Interviewer: The target is a bacterial acylphosphatase: MRCFVAGKVQGVWYRASAKKEAVRLGISGWARNLKDGRVEIFACGDVDKLDLFYAWIKKGPHLARVQEHSREDLPWQDYQGFDSF

The starting antibody Fv, numbered sequentially along its heavy (HC) and light (LC) chains, is: VH: QVQLVESGGGVVRPGRSLRLSCAASGFTSIFGSINWVRQAPGKGLEWVAYIFVPYNEIYYRDSVKGRFTISRDDSKNTLYLQMNSLRTEDTAVYYCARLSNLDGSPPESEYNEEVWGLGTTVTVSS VL: DIVMTQSPLSLSVTPGEPASISCRSSQSLLTIQGKSQLDWYLQKPGHSPQLLIYLASNRYSGVPDRFSGSGSGTEYTLKISRVEAEDVGVYYCMQSLEHPYTFGQGTKLEIK

Here is the predicted structure of the unmutated complex.
């Protein structure tokens, strides 16, 4: 799963919070800030856990204001841990 | 503590090739926004190329497109810059650097820290 | 490409005195988030560049508080409140808004 979020999503601890949520759900992947102000999230895990993670992604942490979001499902890929870039 | 070490510089004639290496230590993989930046003798800094690892998103400056290619060997924790059809204007010290991706908050991981190598010298002359 | 223009290109400063370096971009460096994608670097003689200021005004970890950055849009300033001998080198501004990333020409700071 590859996701993008736009709005007030940088400088609000979004990536650190995404890491915490991913660990709680048993999801691996990464999140990074993009220069256009979006956050990009790559996530690997069970489909039901990915659906739960995307529900969180659409809201983000308390200080975030997610105005736009998207999800693209990808072929299975292995990844270890959850990294913040 | 992350370190980047460049190698593979040398003296070559125009039209020849060199392969530079950028090796990472202090972690299991060379991850993040890795850039090649060069500096001609007595001149300023010039960005050359970019890769985001692990996704393989790659960009080159126009003057090196088609001549320079980034590749990676994850088993050696190393990136390569293959430089073909070298020109005298490619003469420079070449740095590899992981440029920070900070958003005004403290770094969230080591991959957000700024790291520069010491550079490797490429001289292209007749 | 975004052109970055620094002034002055050379400074000679007595230790303890202030220094100011300007950087102008050919287009705005503001993101949708209202942050300026402008970084300042110092390259000491014989060394790799080191990050001083990111996002126009944030000091990087370990950078002394005598360094400060300001500006927005197309005009930016790096200030050193009291220059020390260890501050000698070449200062660069760099935009990281879009590829290719581009640097200013550099400002050489020397001690009188």
């Amino acid at each position: 799963m590859r996701c993008f979020v736009a709005g007030k999503v940088q400088g609000v601890w979004y990536r650190a919070s995404a890491k915490k949520e991913a660990v709680r759900l048993g999801i691996s992947g990464w999140a990074r800030n993009l220069k256009d102000g979006r956050v990009e999230i790559f996530a690997c895990g069970d489909v039901d856990k990915l659906d739960l993670f995307y529900a969180w992604i659409k809201k983000g942490p308390h200080l975030a204001r997610v105005q736009e979001h998207s999800r693209e499902d990808l072929p299975w890929q292995d990844y270890q841990g959850f990294d913040s870039f | 503590q992350v370190q980047l070490v460049e190698s593979g510089g040398g003296v070559v004639r125009p039209g020849r090739s060199l392969r530079l290496s950028c090796a990472a230590s202090g972690f299991t993989s060379i991850f993040g926004s890795i850039n090649w930046v060069r500096q001609a003798p007595g001149k300023g800094l010039e960005w050359v190329a970019y890769i985001f690892v692990p996704y393989n998103e790659i960009y080159y400056r126009d003057s090196v497109k088609g001549r320079f290619t980034i590749s990676r060997d994850d088993s050696k924790n190393t990136l390569y810059l293959q430089m073909n059809s070298l020109r005298t204007e490619d003469t420079a010290v070449y740095y590899c650097a992981r440029l920070s991706n900070l958003d005004g908050s403290p770094p969230e991981s080591e991959y957000n820290e700024e790291v520069w190598g010491l550079g490797t010298t490429v001289t292209v002359s007749s | 490409d975004i052109v970055m223009t620094q002034s002055p290109l050379s400074l000679s400063v007595t230790p303890g005195e202030p220094a100011s370096i300007s950087c102008r971009s050919s287009q705005s460096l503001l993101t949708i988030q209202g942050k300026s994608q402008l970084d300042w670097y110092l390259q000491k003689p014989g060394h790799s560049p080191q990050l001083l200021i990111y996002l126009a005004s944030n000091r990087y970890s370990g950078v002394p508080d005598r360094f400060s950055g300001s500006g927005s849009g197309t005009e930016y300033t790096l200030k050193i409140s009291r220059v020390e001998a260890e501050d000698v080198g070449v200062y660069y501004c760099m935009q990281s808004l879009e590829h290719p990333y581009t640097f200013g020409q550099g400002t050489k700071l020397e001690i009188k």

Designer: Every structure and binding effect described here is predicted by computation rather than measured.

Interviewer: What do HC Y55F and HC S109A do in the first step?

Designer: Computed binding holds about level, so the starting design remains the current lead. Each substitution removes a hydroxyl and its hydrogen bond, to target R2 and the backbone of target S84 respectively. HC F55 still rests against target R2 and W30, while HC A109 meets target S84 and F85, so neither bond appears essential.

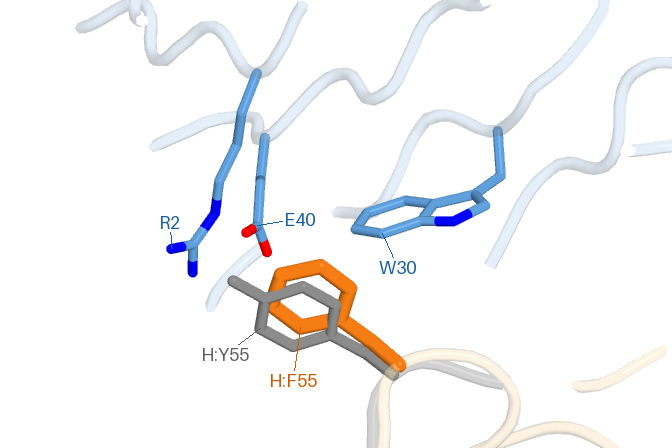
HC Y55F near target R2, W30 and E40, with the old side chain gray, the new one orange and target residues blue. Only one of the repeated predictions is pictured each time, with dashes for its possible hydrogen bonds; the discussion ignores those that don't recur across predictions.

Interviewer: And HC N112D, in CDR-H3?

Designer: Computed binding goes up, and this becomes the current lead. The asparagine only grazes target R15, S84 and F85, whereas the similarly sized aspartate forms a salt bridge with R15. HC D103 and HC E108 already pair with that arginine, yet it seems to welcome more negative charge, even as hydrogen bonds to target S84 and K35 disappear elsewhere.

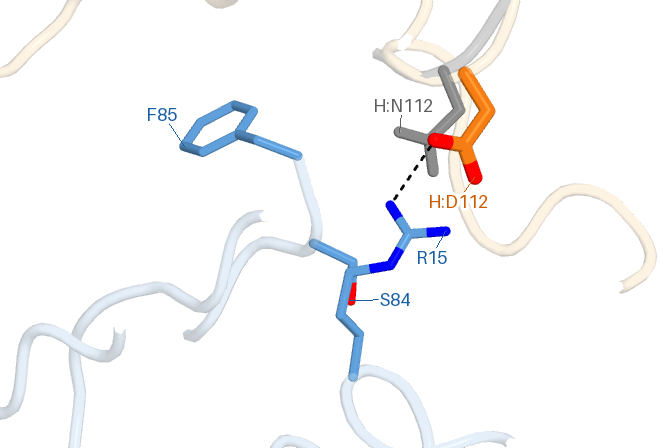
HC N112D beside target R15, S84 and F85.

Interviewer: What about HC F31V with HC Y111I?

Designer: That variant is less likely to bind, by the model, and is set aside. Both original rings lie against target F85, which smaller, branched side chains may cover less well. The variant cannot be placed reliably on the target, however, so its contacts are unknown.

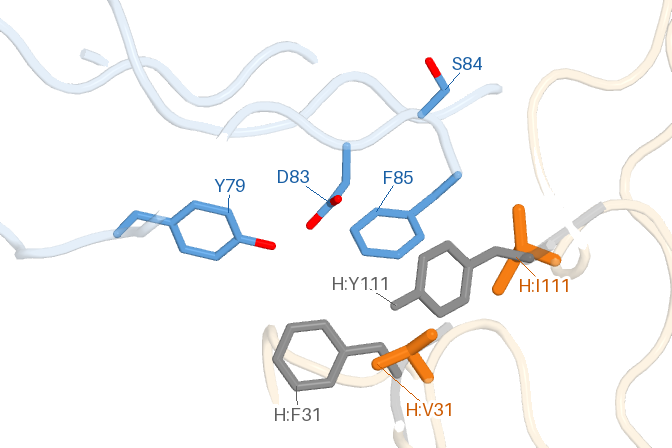
HC F31V and HC Y111I with target Y79, D83, S84 and F85.

Interviewer: How does HC P106E fare alongside LC Q33Y?

Designer: Computed binding is essentially unchanged, and neither is kept. The glutamate touches target W13 as the proline does. In CDR-L1, the tyrosine gives up target Q10 and a hydrogen bond to the G7 backbone, settling against target A6, D36, G37 and R38 instead. That may be a roughly even trade.

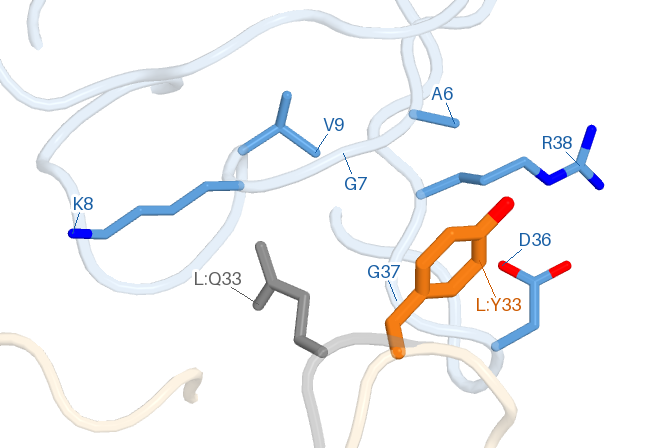
LC Q33Y among target A6, G7, D36, G37 and R38.

Interviewer: The next step pairs HC P106R with HC E108M. What happens?

Designer: Computed binding goes down, so the current lead stands. The arginine maintains contact with target W13. The methionine still touches target A16, but loses the glutamate's salt bridge to target R15 and its hydrogen bond to the A16 backbone. Losing the acid is a plausible cause, though the added positive charge could also contribute.

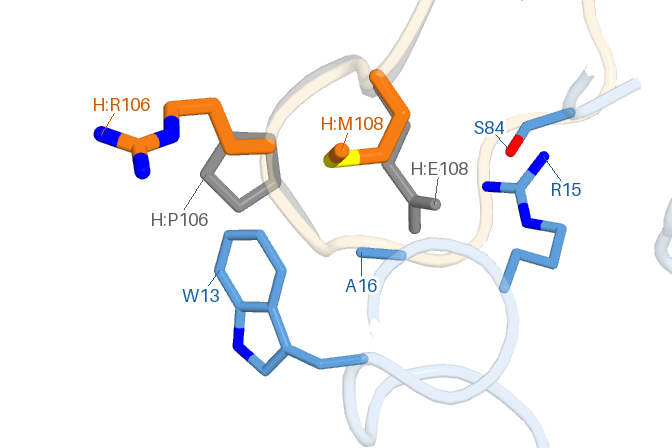
HC P106R and HC E108M near target W13, R15 and A16.

Interviewer: And HC V53A with HC P54W, in CDR-H2?

Designer: By the model, binding becomes less likely, and both are dropped. The valine only brushes target F85, and the alanine has no consistent partner. The proline sits against target Y79 and F85, while the tryptophan keeps Y79 and exchanges F85 for target W30 and F42. With gains as well as losses, the contacts don't clearly explain the decline.

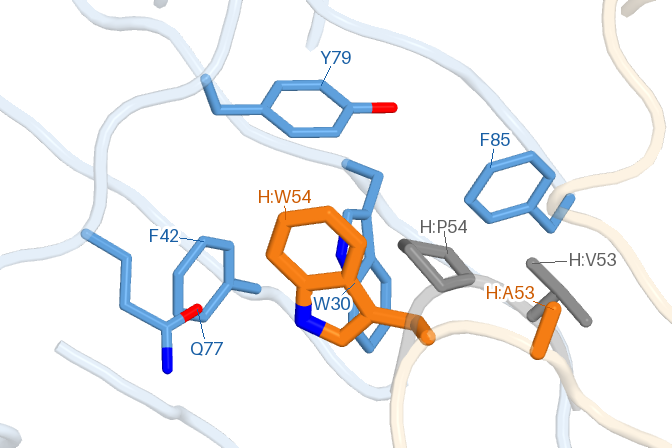
HC V53A and HC P54W with target W30, F42, Y79 and F85.

Interviewer: What comes of HC L99E plus LC T31N?

Designer: Computed binding goes up, and both join HC N112D in the current lead. The CDR-H3 leucine has no lasting contact, but glutamate there forms a salt bridge with target K35. On the same target loop, LC N31 touches G37 as well as the threonine's partner, D36. The new charge pair is an appealing explanation, although neither substitution is tested alone.

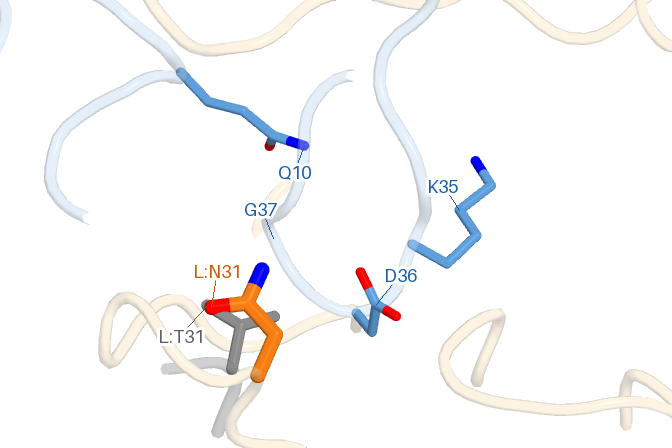
LC T31N beside target K35, D36 and G37.

Interviewer: Suppose LC Q33Y returns, now with HC S105P?

Designer: Computed binding goes down sharply, and the pair is discarded. HC S105 hydrogen-bonds to the backbone of target G11 and V12, whereas proline, which cannot donate a hydrogen bond, hardly reaches G11. LC Y33 trades bonds to the target G7 and Q10 backbone for one to target R38. Its earlier tolerance casts suspicion on the proline, but that step had a different lead and partner substitution.

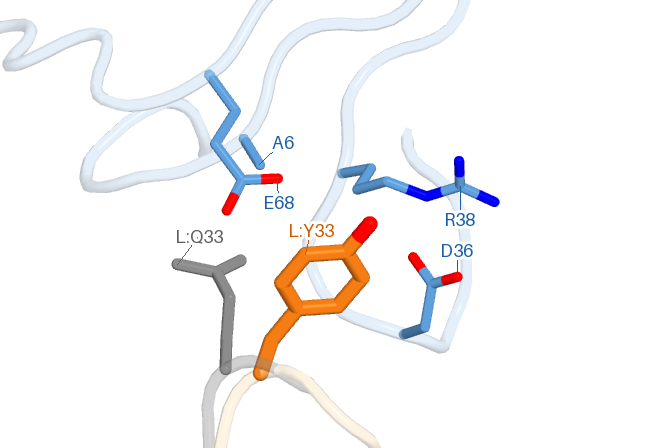
LC Q33Y near target A6, D36 and R38, with the old binder laid onto the new pose.

Interviewer: What about HC F52Q with LC S96W?

Designer: The model makes this variant far less likely to bind, so it goes no further. In the current lead, HC F52 nestles against target W30, R32 and F85, and LC S96 touches target K35. Removing the ring or crowding the lysine could each hurt, but there is no dependable pose to show how.

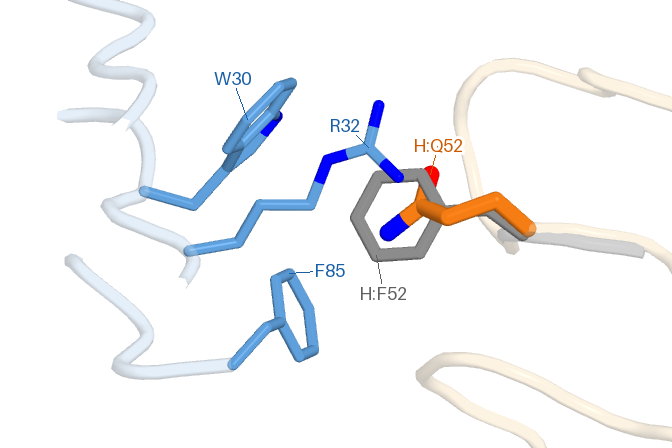
HC F52Q with target W30, R32 and F85, the variant laid onto the earlier design's pose.

Interviewer: And if HC F52Q comes with HC E57D instead?

Designer: Again computed binding goes down steeply, leaving the lead as it is. HC E57 forms a salt bridge with target R32, which the shorter aspartate might struggle to reach. This pose is also too uncertain to read, though the substitution shared by both steps suggests that the HC F52 ring matters.

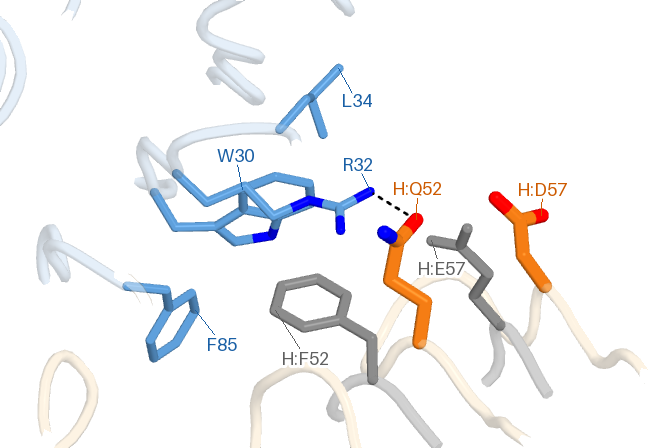
HC F52Q and HC E57D near target W30, R32, L34 and F85.

Interviewer: How do HC Y55Q and HC D103Q do together?

Designer: They leave the design less likely to bind, by the model, and are not retained. HC Q55 keeps target W30 but lets go of R2. HC D103 forms a salt bridge with target R15 and hydrogen bonds to target N33 and the G11 backbone, while the longer, neutral glutamine merely rests against target Q10. Losing that network probably contributes.

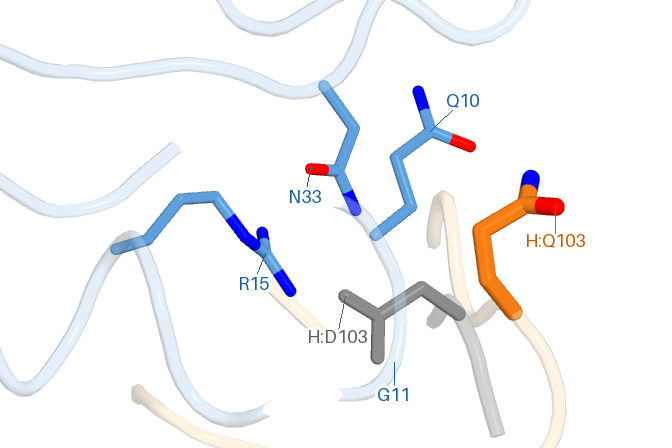
HC D103Q among target Q10, G11, R15 and N33.

Interviewer: What follows from HC F52D with LC L97Y?

Designer: Computed binding goes a long way down, and neither carries forward. The aspartate pairs with target R32, but the ring's packing is gone, the pose shifts, and HC E57 loses its own bridge to that arginine. LC L97 only skims target K35, and the tyrosine finds no stable contact. A charge pair seems a poor replacement for covering target W30 and F85.

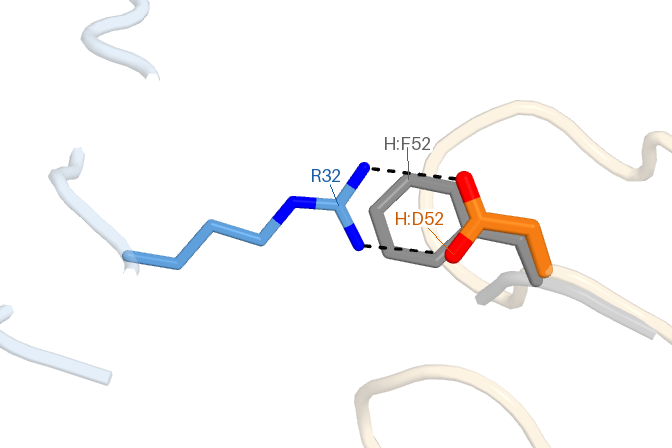
HC F52D and target R32, with the old binder laid onto the new pose.

Interviewer: And HC Y111W on its own?

Designer: Binding is less likely, by the model, so the tyrosine stays. Both rings lie against target F85. Elsewhere, LC Q37 loses a hydrogen bond to the target K35 backbone, but the local contacts offer no clear explanation.

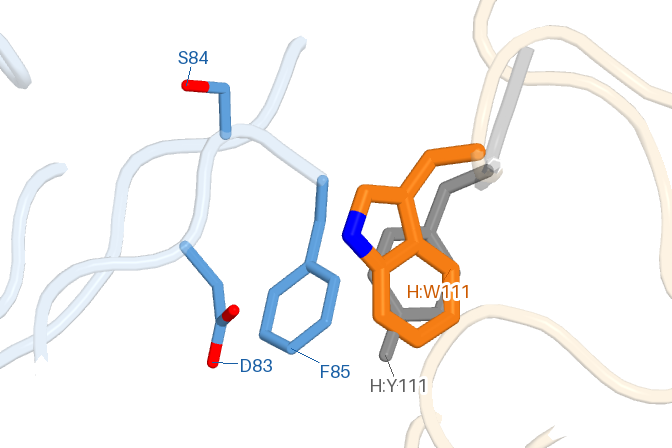
HC Y111W beside target D83, S84 and F85.

Interviewer: What does HC D103Q do when paired with LC I32W?

Designer: Computed binding goes down markedly, and the current lead holds. The glutamine hydrogen-bonds to target Q10 but again forfeits G11, R15 and N33. The tryptophan preserves the isoleucine's contacts with target D36, G37 and R38, adding A6 and E68, while HC E99 loses its salt bridge to target K35. The extra packing apparently cannot offset the lost polar interactions.

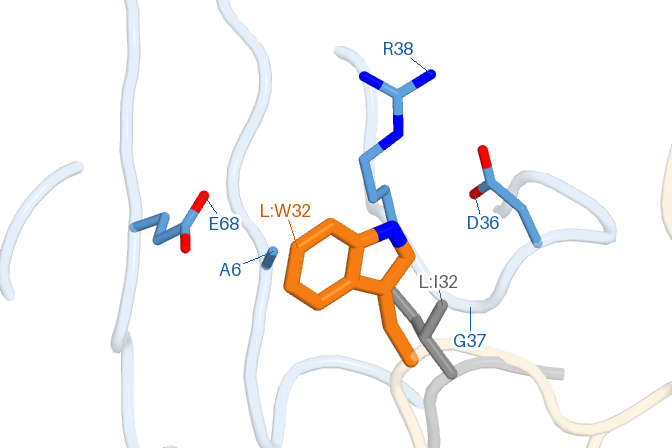
LC I32W with target A6, D36, G37, R38 and E68.

Interviewer: How about HC F31K with HC Y55I?

Designer: Computed binding goes up, making this the current lead. The CDR-H1 lysine still lies against target F85 and adds a salt bridge to target D83, a combination that suits a long aliphatic chain with a charged tip. The isoleucine loses the hydrogen bond to target R2 and only grazes R2, W30 and R32. The contacts point toward the lysine, but its effect is not isolated.

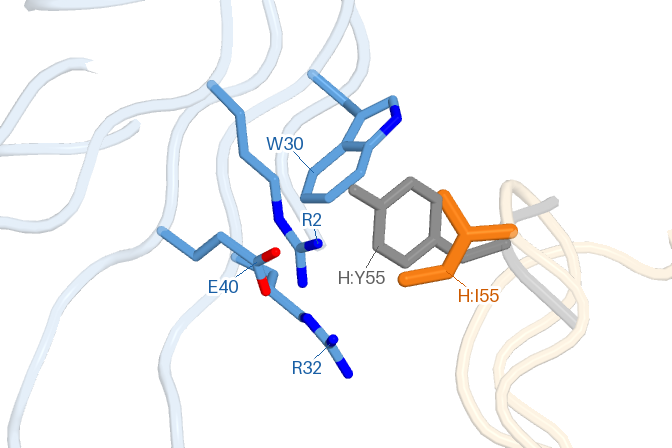
HC Y55I near target R2, W30, R32 and E40.

Interviewer: Which design comes out best overall?

Designer: The one carrying HC F31K, HC Y55I, HC L99E, HC N112D and LC T31N. By the model, it is far more likely to bind than the start, and its interface is predicted with moderate confidence. Its sequence is: VH: QVQLVESGGGVVRPGRSLRLSCAASGFTSIKGSINWVRQAPGKGLEWVAYIFVPINEIYYRDSVKGRFTISRDDSKNTLYLQMNSLRTEDTAVYYCARESNLDGSPPESEYDEEVWGLGTTVTVSS VL: DIVMTQSPLSLSVTPGEPASISCRSSQSLLNIQGKSQLDWYLQKPGHSPQLLIYLASNRYSGVPDRFSGSGSGTEYTLKISRVEAEDVGVYYCMQSLEHPYTFGQGTKLEIK

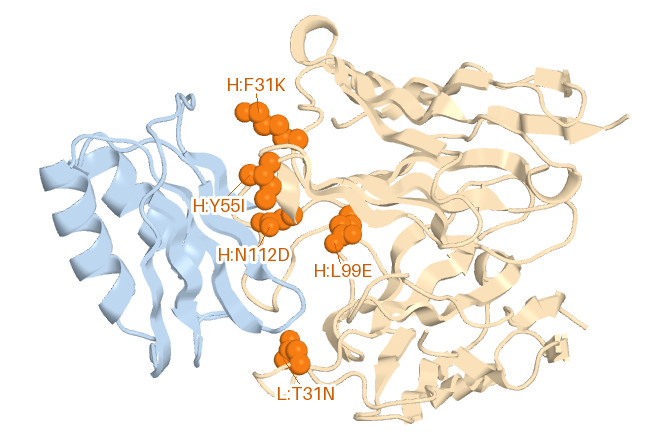
The whole final complex, with the target pale blue, the binder pale orange and side chains that differ from the start as orange spheres.

Interviewer: So what does this target want from a binder?

Designer: The predictions favor acids facing its basic residues: HC D103, E108 and D112 around target R15, HC E99 at target K35, and HC E57 at target R32. They favor phenylalanine at HC 52 against target W30 and F85, with proline at HC 54, tyrosine at HC 111 and lysine at HC 31 also surrounding F85. A small, polar HC S105 seems to suit the target loop at G11, and LC N31 and I32 the one at D36. HC 55, 106 and 109 look more tolerant.

Although most of the evidence comes from paired substitutions, the predictions argue against neutralizing the CDR-H3 acids, making HC 52 polar, or putting proline at HC 105. Bulk alone looks unhelpful too, since every variant that adds a tryptophan has lower computed binding.